Minibinder swaps against a Ceratobasidiaceae methyltransferase type 11 domain-containing protein

Target sequence: MTTRAWDEETESEVWIVEPELLNKDPSLDSAYSSDSEATINSMETIQSTDVIDFFRVSHGRAFPIYDGLPMALPADQGEIHRLKIQHAAVKKVVGDSLDSLIEAHLAPGSDGRRKQVLDIRTQCGLWADEIAVKYPNADIKSIDVAPTVAHHPRHNLHHEVYDIHAGILEPTEAFDIVHARHSVNMIKDWTSLLHEIHRVLRPGGLLIFGELDPRLTLPGEREPALNGAARHSARFFEAYRSTLAKGGVLVEASSQIDDWLRPDSGLWSTGTPSGFHQTVHRVWELPLNGLWHPDPEIQEIGILMAMNFCKFIASAQPLFLSHEISEPDYDWWAEEMKREIRDPENSVVIRYHSVTALKL

Starting binder: MKYTFDEALKILLEIKNKLKAEDKELLDQVLDYLYDLGEDDSLDINPEIKDGKVVSFRLIFRSKDGVKTFEKKFK

Computed backbone of the complex, before any changes:
């Protein structure tokens, strides 16, 4: 009943669209949305059909409607659930490593101005929500290409949905922080995106970038573990990367973005753009299952990563089926990978890249 | 008894770490259900704790397909 929410066939009549998704119009700015909320009846005209207009269905999963986006992963509730698990795993690994930097940029200024945060992409909504709770005197705007969250209204958190390929619909020099996480699979034109991020950041503003690089290696190694105990899972990720690349995704972006941000890269050589400075690139290794590791904290991360991976297999299916992998072959592959993830001798890891930089 | 997500994770790990080689079949099934747990599913964790140690447990997985219970008393 849950896997075919927007299928036009039988299960498409299951109208389980959370009411909170119906109360957001991300094409409008926050001030205009506030005016719309003054007329509660106008919010009631935003019905399940309005939410459906943001999605297209492929192989029983819902994807963002905008046809210029690469087909990668769904934007439905099943994928949002997976992203919540992934958020929890990444949070345990990175801990408070960015807390002092974020606090320094969100501390109240001497001019009394409220600090501004742009979050690209909303996805499961947890990062933006946690920032809004922790920094009640900052304003957070979280944008995505589909309405992905049921959310409790917060006075300092606003969600918008639009096609970000046309640019970020925000003023020049408006934000103290821009956060972008887990976005590589939907970006074709990094130059345009980084130029827009640079434009909307205030001078000295902070860029935070985060991404799981979809490649399984042994700990400390860079080569994919194609011939070991996790060979089916490792080959699956290599096929995922190859398939994304066919759709125009730059799968190496997580390892290259710190070079692109530097002022002397080719991205910033025209006019007066200056790029970024004080770039910090950190990499953490997350276990795929953690069953082999003696540290209980690594084992906790491993449970979450194993749950995440099993759901990732389901979320990636439409991408593979759309690229001529048969459903029986995919089902066989999925079963092999699930067997590998239960194996306590399977010690592969996946890298999380964290990149921070300041606007020049 | 209701647990936060973090408390549940720690209890599940304590249970896993007390299972031994003879419990492999049980562990494999528990992991299978845990990893397949969906958004609309639920897991009830009922540990029995003595002197700060888990001495037995019951895990109850509920889904659209029904209810599955796993339990063990440690020696």
């Amino acid at each position: 009943m849950t896997t075919r929410a927007w299928d036009e066939e039988t299960e498409s009549e299951v109208w389980i669209v959370e009411p909170e998704l119906l109360n957001k119009d991300p094409s409008l700015d926050s001030a205009y949305s506030s005016d719309s909320e003054a007329t509660i009846n106008s919010m009631e005209t935003i019905q399940s059909t309005d939410v459906i207009d943001f999605f297209r269905v492929s192989h029983g999963r819902a994807f963002p409607i905008y046809d210029g986006l690469p087909m990668a992963l769904p934007a439905d509730q099943g994928e949002i659930h997976r992203l919540k698990i992934q958020h929890a795993a990444v949070k345990k690994v990175v801990g408070d490593s960015l807390d002092s930097l974020i606090e320094a940029h969100l501390a109240p200024g001497s001019d009394g101005r409220r600090k501004q945060v742009l979050d690209i992409r909303t996805q499961c909504g947890l990062w933006a929500d946690e920032i809004a709770v922790k920094y009640p005197n900052a304003d957070i705007k979280s944008i995505d290409v589909a309405p992905t969250v049921a959310h409790h209204p917060r006075h300092n958190l606003h969600h918008e949905v639009y096609d970000i390929h046309a640019g970020i619909l925000e003023p020049t020099e408006a934000f103290d922080i821009v956060h972008a996480r887990h976005s590589v699979n939907m970006i074709k034109d990094w130059t345009s995106l980084l130029h827009e991020i640079h434009r909307v950041l205030r001078p000295g503003g902070l860029l935070i970038f985060g991404e799981l690089d979809p490649r399984l290696t042994l700990p400390g190694e860079r080569e994919p573990a194609l011939n070991g105990a996790a060979r089916h899972s490792a080959r699956f990720f290599e096929a995922y990367r190859s398939t994304l690349a066919k759709g125009g995704v730059l799968v190496e972006a997580s390892s290259q973005i710190d070079d692109w941000l530097r002022p002397d890269s080719g991205l910033w050589s025209t006019g007066t753009p200056s790029g970024f400075h004080q770039t910090v690139h950190r990499v953490w290794e997350l276990p795929l299952n953690g069953l082999w590791h003696p540290d209980p904290e690594i084992q906790e991360i491993g449970i979450l990563m194993a749950m995440n991976f099993c759901k990732f297999i389901a979320s990636a299916q439409p991408l593979f089926l759309s690229h001529e992998i048969s459903e029986p072959d995919y089902d066989w592959w999925a079963e092999e990978m699930k067997r590998e993830i239960r194996d306590p001798e399977n010690s592969v890891v996946i890298r999380y890249h964290s990149v921070t930089a300041l606007k020049l | 008894m209701k647990y936060t997500f973090d408390e549940a994770l720690k209890i599940l790990l304590e249970i896993k770490n007390k299972l031994k080689a003879e419990d492999k079949e049980l562990l494999d099934q528990v992991l299978d259900y845990l990893y397949d747990l969906g958004e609309d599913d639920s897991l009830d964790i009922n540990p029995e704790i003595k002197d700060g140690k888990v001495v037995s447990f019951r895990l109850i997985f509920r889904s659209k397909d029904g209810v599955k219970t796993f339990e063990k008393k440690f020696k």

The site is mostly helical. The target's Ile303, Leu304, Ala306, Met307 and Cys310, with Leu291 from a loop, form a nonpolar patch bordered by Lys92, Gln299, Glu300, Lys311, Lys338 and Arg342. The binder meets it with two helices and a loop. Residues numbered above 75 are the target's, and the rest are the binder's unless marked otherwise.

Every structure and outcome here is computed rather than measured, with each effect resting on how a model rates the predicted interface. Each candidate is made from the best design so far and compared with it.

1. L13K changes a first-helix leucine that rests against Gln299, Glu300 and Ile303. Predicted affinity falls sharply. Lys13 touches only Gln299, the binder shifts, and the salt bridges from Asp6 to Lys92 and Lys10 to Glu300 break. A long, charged side chain probably sits badly against the nonpolar Ile303, even with an acid nearby.

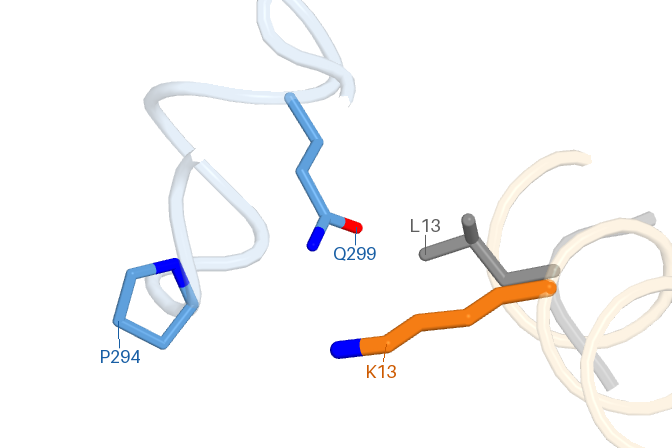
L13K near target Pro294 and Gln299, with the old binder laid onto the new pose and, as in all close-ups, the old side chain gray, the new one orange and target residues blue. Each close-up shows one of several predicted models, with close polar atoms joined by dashes; only those that persist from model to model count as bonds in the text.

2. D6Q and Y35F come together. Asp6 pairs with Lys92, while Tyr35, on the second helix, lies against Ala306, Met307, Cys310 and Ile341 and hydrogen-bonds through its backbone to Lys311. Computed binding goes down. Gln6 only grazes Lys92, and Phe35 keeps the packing but loses the hydrogen bond. Either loss could be responsible.

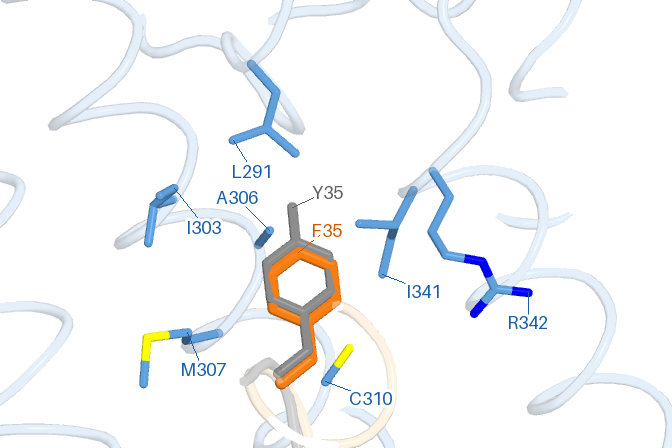
Y35F among target Ala306, Met307, Cys310 and Ile341.

3. Y35V puts a small, branched side chain in place of that same tyrosine ring. The candidate is predicted to bind more weakly. Val35 still touches Ala306, Met307 and Cys310, but loses Ile341 and the bond to Lys311. It is probably too short to span this surface.

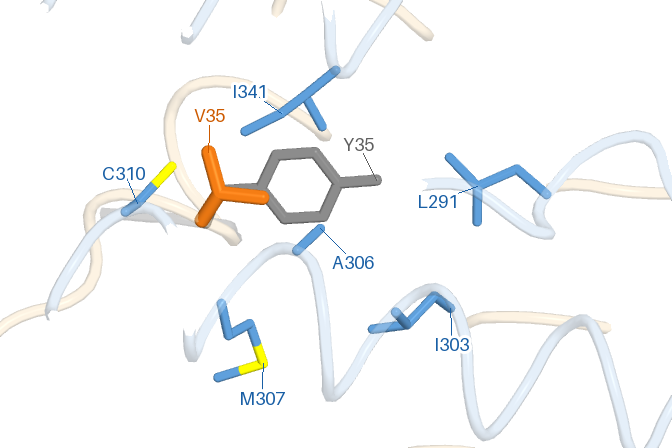
Y35V beside target Ala306, Met307, Cys310 and Ile341.

4. L31I replaces a second-helix leucine that leans on Leu291. The candidate scores far below the best design so far, and the model cannot place it with confidence. The two side chains are equally large and nonpolar, so shape may matter: isoleucine branches next to the backbone and fits a helix less easily.

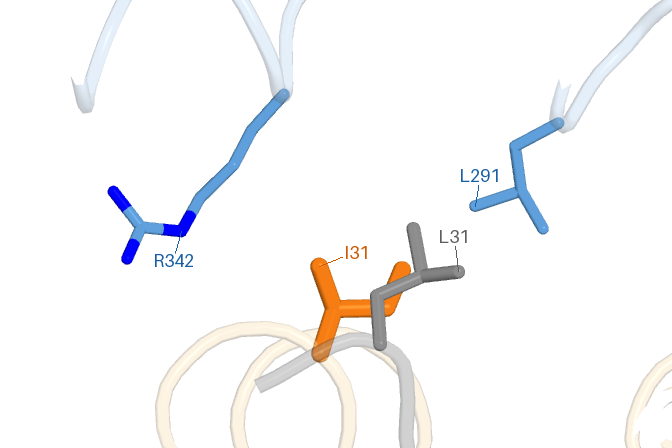
L31I with target Leu291 and Arg342.

5. L13Y and L37D alter the leucine against Gln299, Glu300 and Ile303 and a loop leucine whose backbone bonds to Lys311. By the model, this candidate is much less likely to bind. No reliable pose emerges. The ring may crowd position 13, or the new charge may disturb the loop, but the pair cannot separate these ideas.

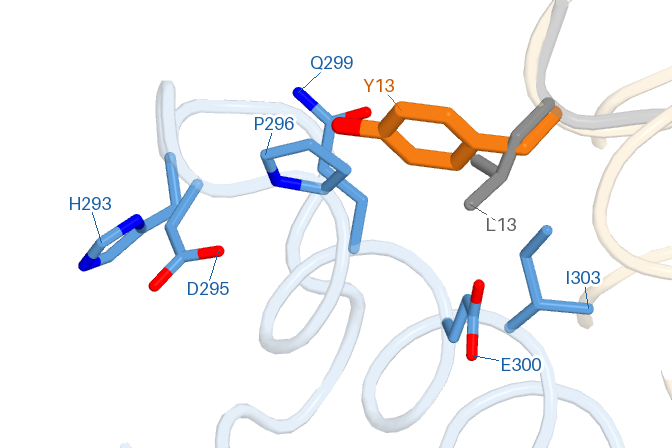
L13Y laid onto the earlier pose, near target Gln299, Glu300 and Ile303.

6. F5Y adds a hydroxyl to a ring that packs against Leu304, and D28E lengthens an acid that just brushes Arg342. Predicted affinity falls. Both new residues keep those contacts, but the binder moves and Tyr35 comes away from Met307 and Cys310. That lost packing may be the cost, though neither swap can be singled out.

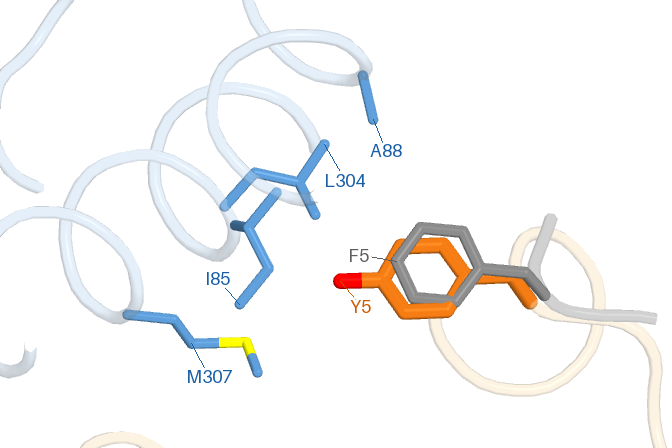
F5Y near target Ile85, Ala88, Leu304 and Met307.

7. K10Y and L31W put aromatic rings in place of the lysine paired with Glu300 and the leucine against Leu291. Computed binding goes down steeply, and the binder's placement becomes uncertain. Tyrosine cannot form the salt bridge, and tryptophan may be too bulky at position 31. Either or both could explain the drop.

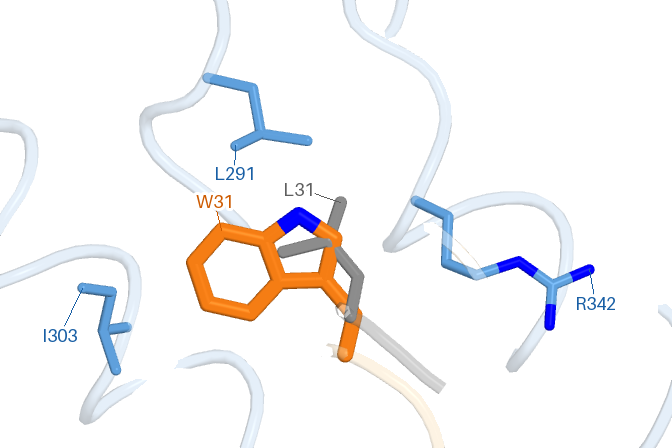
L31W with target Leu291, Ile303 and Arg342.

8. L37E and E39Y both lie in the loop, where Leu37 bonds through its backbone to Lys311 and Glu39 rests on His81. The candidate is predicted to bind far more weakly. With no dependable pose, contacts cannot explain why. Both candidates with an acid at position 37 fare badly, but each carries a second swap.

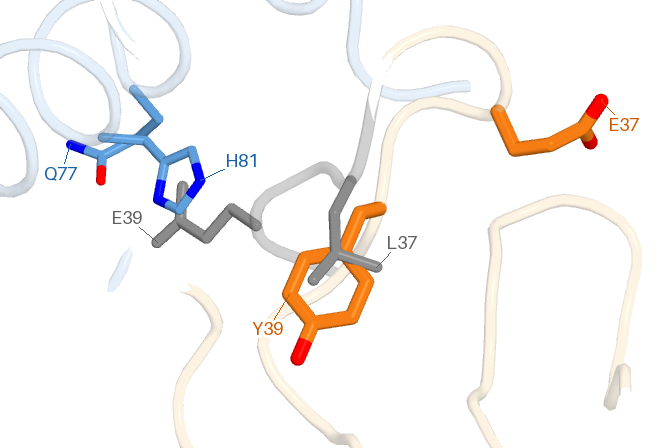
L37E and E39Y laid onto the earlier pose, near target Gln77 and His81.

9. D32T replaces a second-helix aspartate that packs against Arg342 and forms a salt bridge with it. Predicted affinity rises, and this becomes the best design so far. Thr32 hydrogen-bonds to Arg342, and in the shifted pose Asp28 takes over the salt bridge while Tyr35 also packs against the arginine. Sharing Arg342 among an acid, a hydroxyl and a ring seems to suit it better than the original pairing.

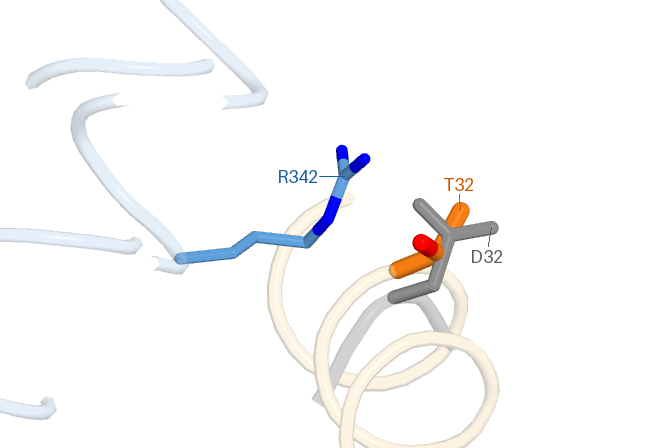
D32T beside target Arg342.

10. Y35E puts an acid in place of the ring that now touches Ala306, Met307, Cys310, Ile341 and Arg342. Computed binding goes down sharply, leaving no trustworthy pose. Despite the nearby arginine, this surface is mostly nonpolar, and burying a charge there is probably costlier than merely shrinking the side chain to valine.

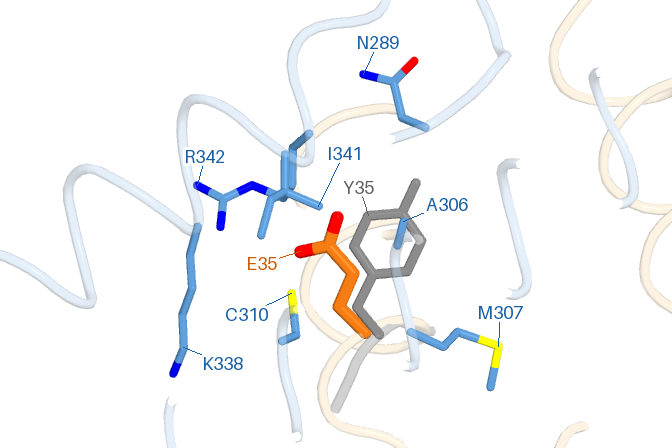
Y35E laid onto the earlier pose, among target Ala306, Met307, Cys310, Ile341 and Arg342.

11. K16R and G38A change two residues in light contact with the target, Lys16 with Leu291 and Gly38 with His81. The candidate scores below the best design so far. Arg16 packs against Leu291 and bonds to its backbone, while Ala38 still only skims His81. The binder shifts, however, parting Phe5 from Leu304 and Lys10 from Glu300, which may outweigh the gain.

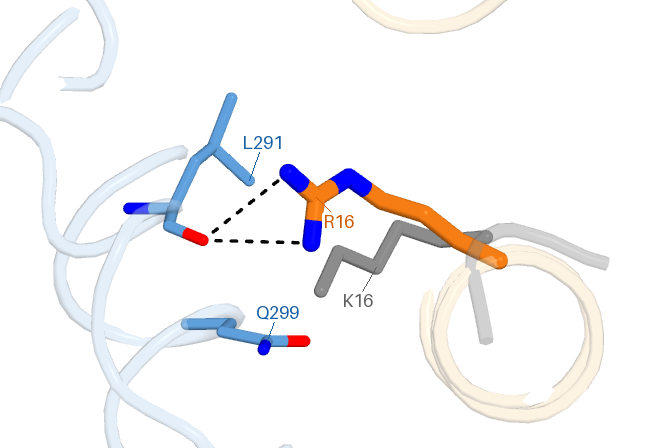
K16R near target Leu291 and Gln299, with the old binder laid onto the new pose.

12. L31E and Y35F alter the leucine now resting on Arg342 and the tyrosine that spans the nonpolar surface and bonds to Lys311. The model rates this candidate much less likely to bind. The binder takes a different pose, in which Glu31 touches Arg342 without a salt bridge and Phe35 keeps its packing but loses the Lys311 bond. An unpaired charge at position 31 is a plausible cause, though not an isolated one.

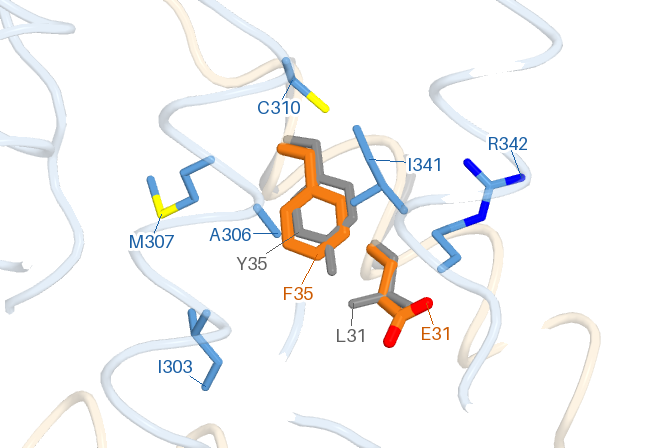
L31E and Y35F near target Met307, Ile341 and Arg342, with the old binder laid onto the new pose.

13. L12I changes a residue with no lasting target contact, and D36E lengthens an acid that barely reaches Lys311 and Lys338. The candidate is predicted to bind more tightly, so both swaps carry forward. Glu36 packs against Cys310 and Lys338 and forms a salt bridge with the latter, while Ile12 still makes no steady contact. The longer reach probably helps, even though Tyr35 loses Met307, Cys310 and its Lys311 bond, but a contribution from Ile12 cannot be excluded.

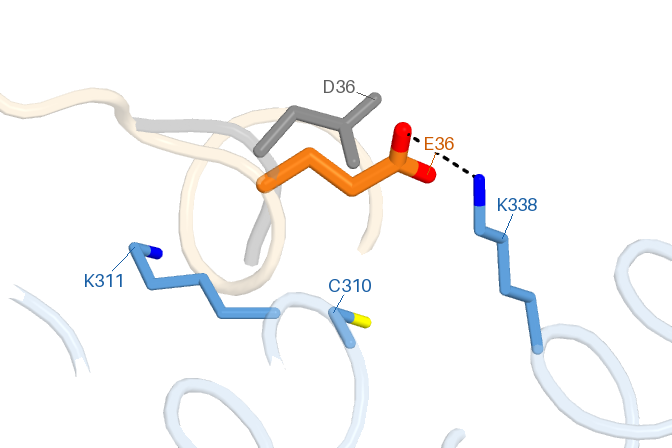
D36E with target Cys310, Lys311 and Lys338.

14. L31T replaces the leucine, which now touches both Leu291 and Arg342, with a smaller, polar residue. Predicted affinity falls. Thr31 keeps Arg342 but loses Leu291, and new contacts along the first helix do not make up for it. Threonine branches next to the backbone, like isoleucine, which again suggests that leucine's shape suits this spot.

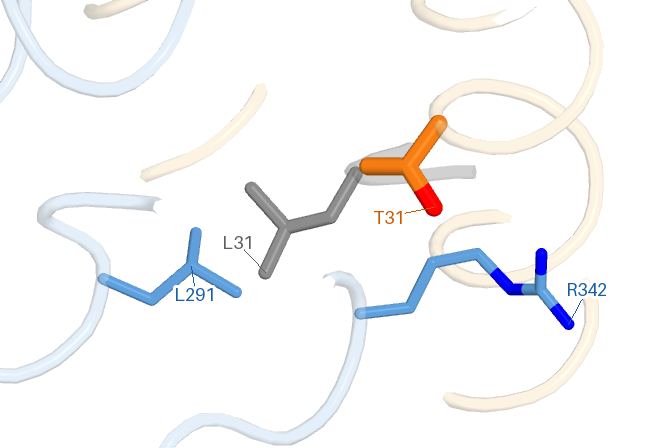
L31T with target Leu291 and Arg342.

15. L13A trims the leucine against Gln299, Glu300 and Ile303, and K16F puts a ring in place of the lysine now resting on Leu291. Computed binding goes up, making this the best design so far. Ala13 only grazes its old neighbors, while Phe16 spans Leu291 and Ile303. As the binder shifts, Phe5 gains Ala88 and Leu9 gains Lys92 and Leu304. The ring seems to take over the cover of Ile303, perhaps in room left by alanine, but neither swap is tested alone.

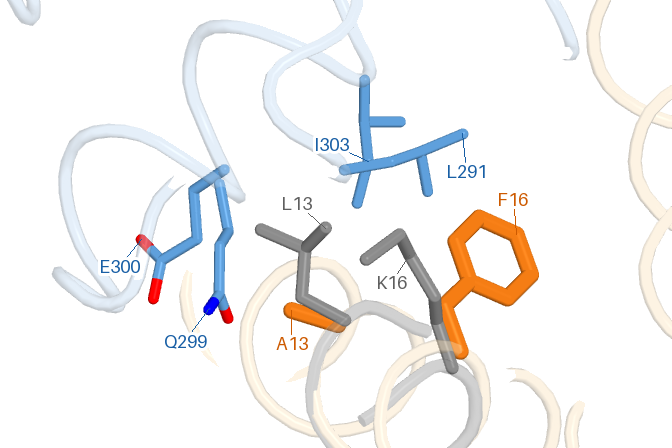
L13A and K16F near target Leu291, Gln299, Glu300 and Ile303, with the old binder laid onto the new pose.

16. N17E changes a first-helix asparagine that hydrogen-bonds to Gln299. Predicted affinity is about the same, and the swap is not kept. Glu17 preserves the bond and adds some packing against Gln299. The target's amide can apparently pair with either a neutral or an acidic partner.

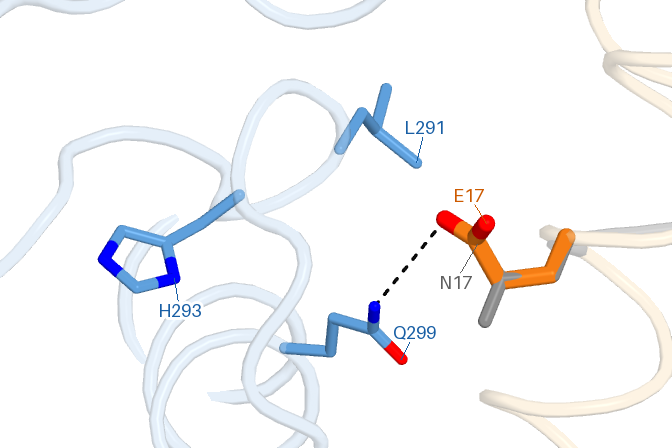
N17E near target Leu291, His293 and Gln299.

17. D6W replaces the aspartate paired with Lys92, and A8M enlarges a residue with no regular target contact. Computed binding holds roughly level, so neither swap is kept. Trp6 packs against Ala88 and Lys92, Met8 still makes no steady contact, and Lys10 ends up near the like-charged Lys92. The added packing may roughly offset the lost salt bridge and that repulsion.

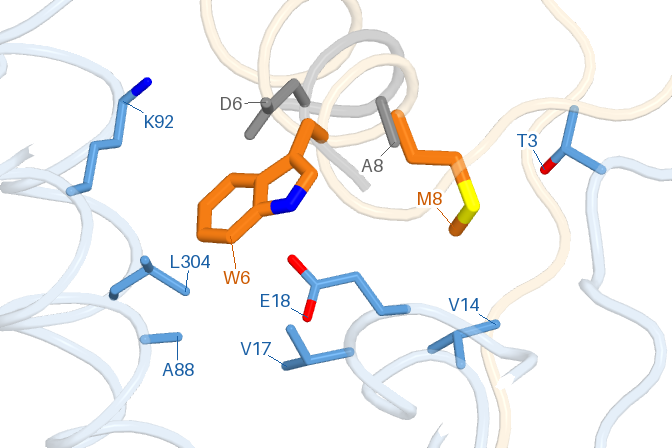
D6W and A8M, with target Val14, Ala88, Lys92 and Leu304.

The best design overall is candidate 15, which carries L12I, L13A, K16F, D32T and D36E. It is predicted to bind far more tightly than the starting binder, and its interface is modelled with confidence.

Final binder: MKYTFDEALKIIAEIFNKLKAEDKELLDQVLTYLYELGEDDSLDINPEIKDGKVVSFRLIFRSKDGVKTFEKKFK

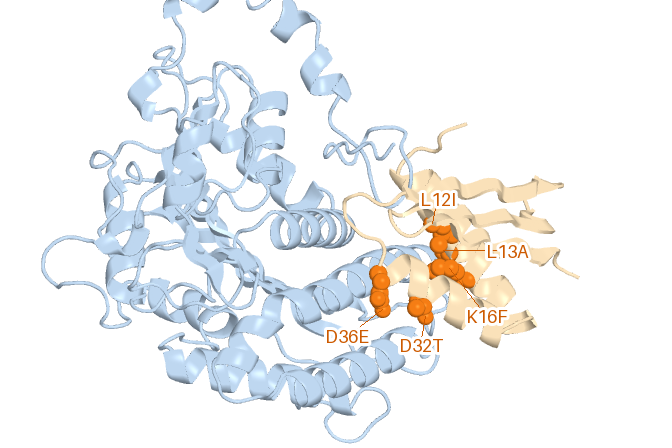
The whole final complex, with the target pale blue, the binder pale orange and the side chains that differ from the start as orange spheres.

The predictions favor nonpolar cover over the middle of this site. On the first helix, Phe5, Leu9, Ile12 and Phe16 together cover Leu304, Ile303 and Leu291, with a small residue at position 13 alongside the ring at 16. On the second helix, position 31 does best as leucine, against Leu291 and Arg342, and Leu34 covers Met307. Position 35 does best with a large ring, here tyrosine, against Ala306, Ile341 and Arg342.

Around the rim, the model favors polar side chains that reach their partners: Asp28 and Thr32 for Arg342, Glu36 for Lys338 and Lys10 for Glu300, with the backbone of Leu37 bonded to Lys311. Positions 6 and 17 appear more tolerant.

The predictions argue against lysine at 13, an acid or valine at 35, and isoleucine or threonine at 31. Tyrosine at 13, tryptophan or glutamate at 31 and acids at 37 also look unfavorable, although that evidence comes only from paired swaps.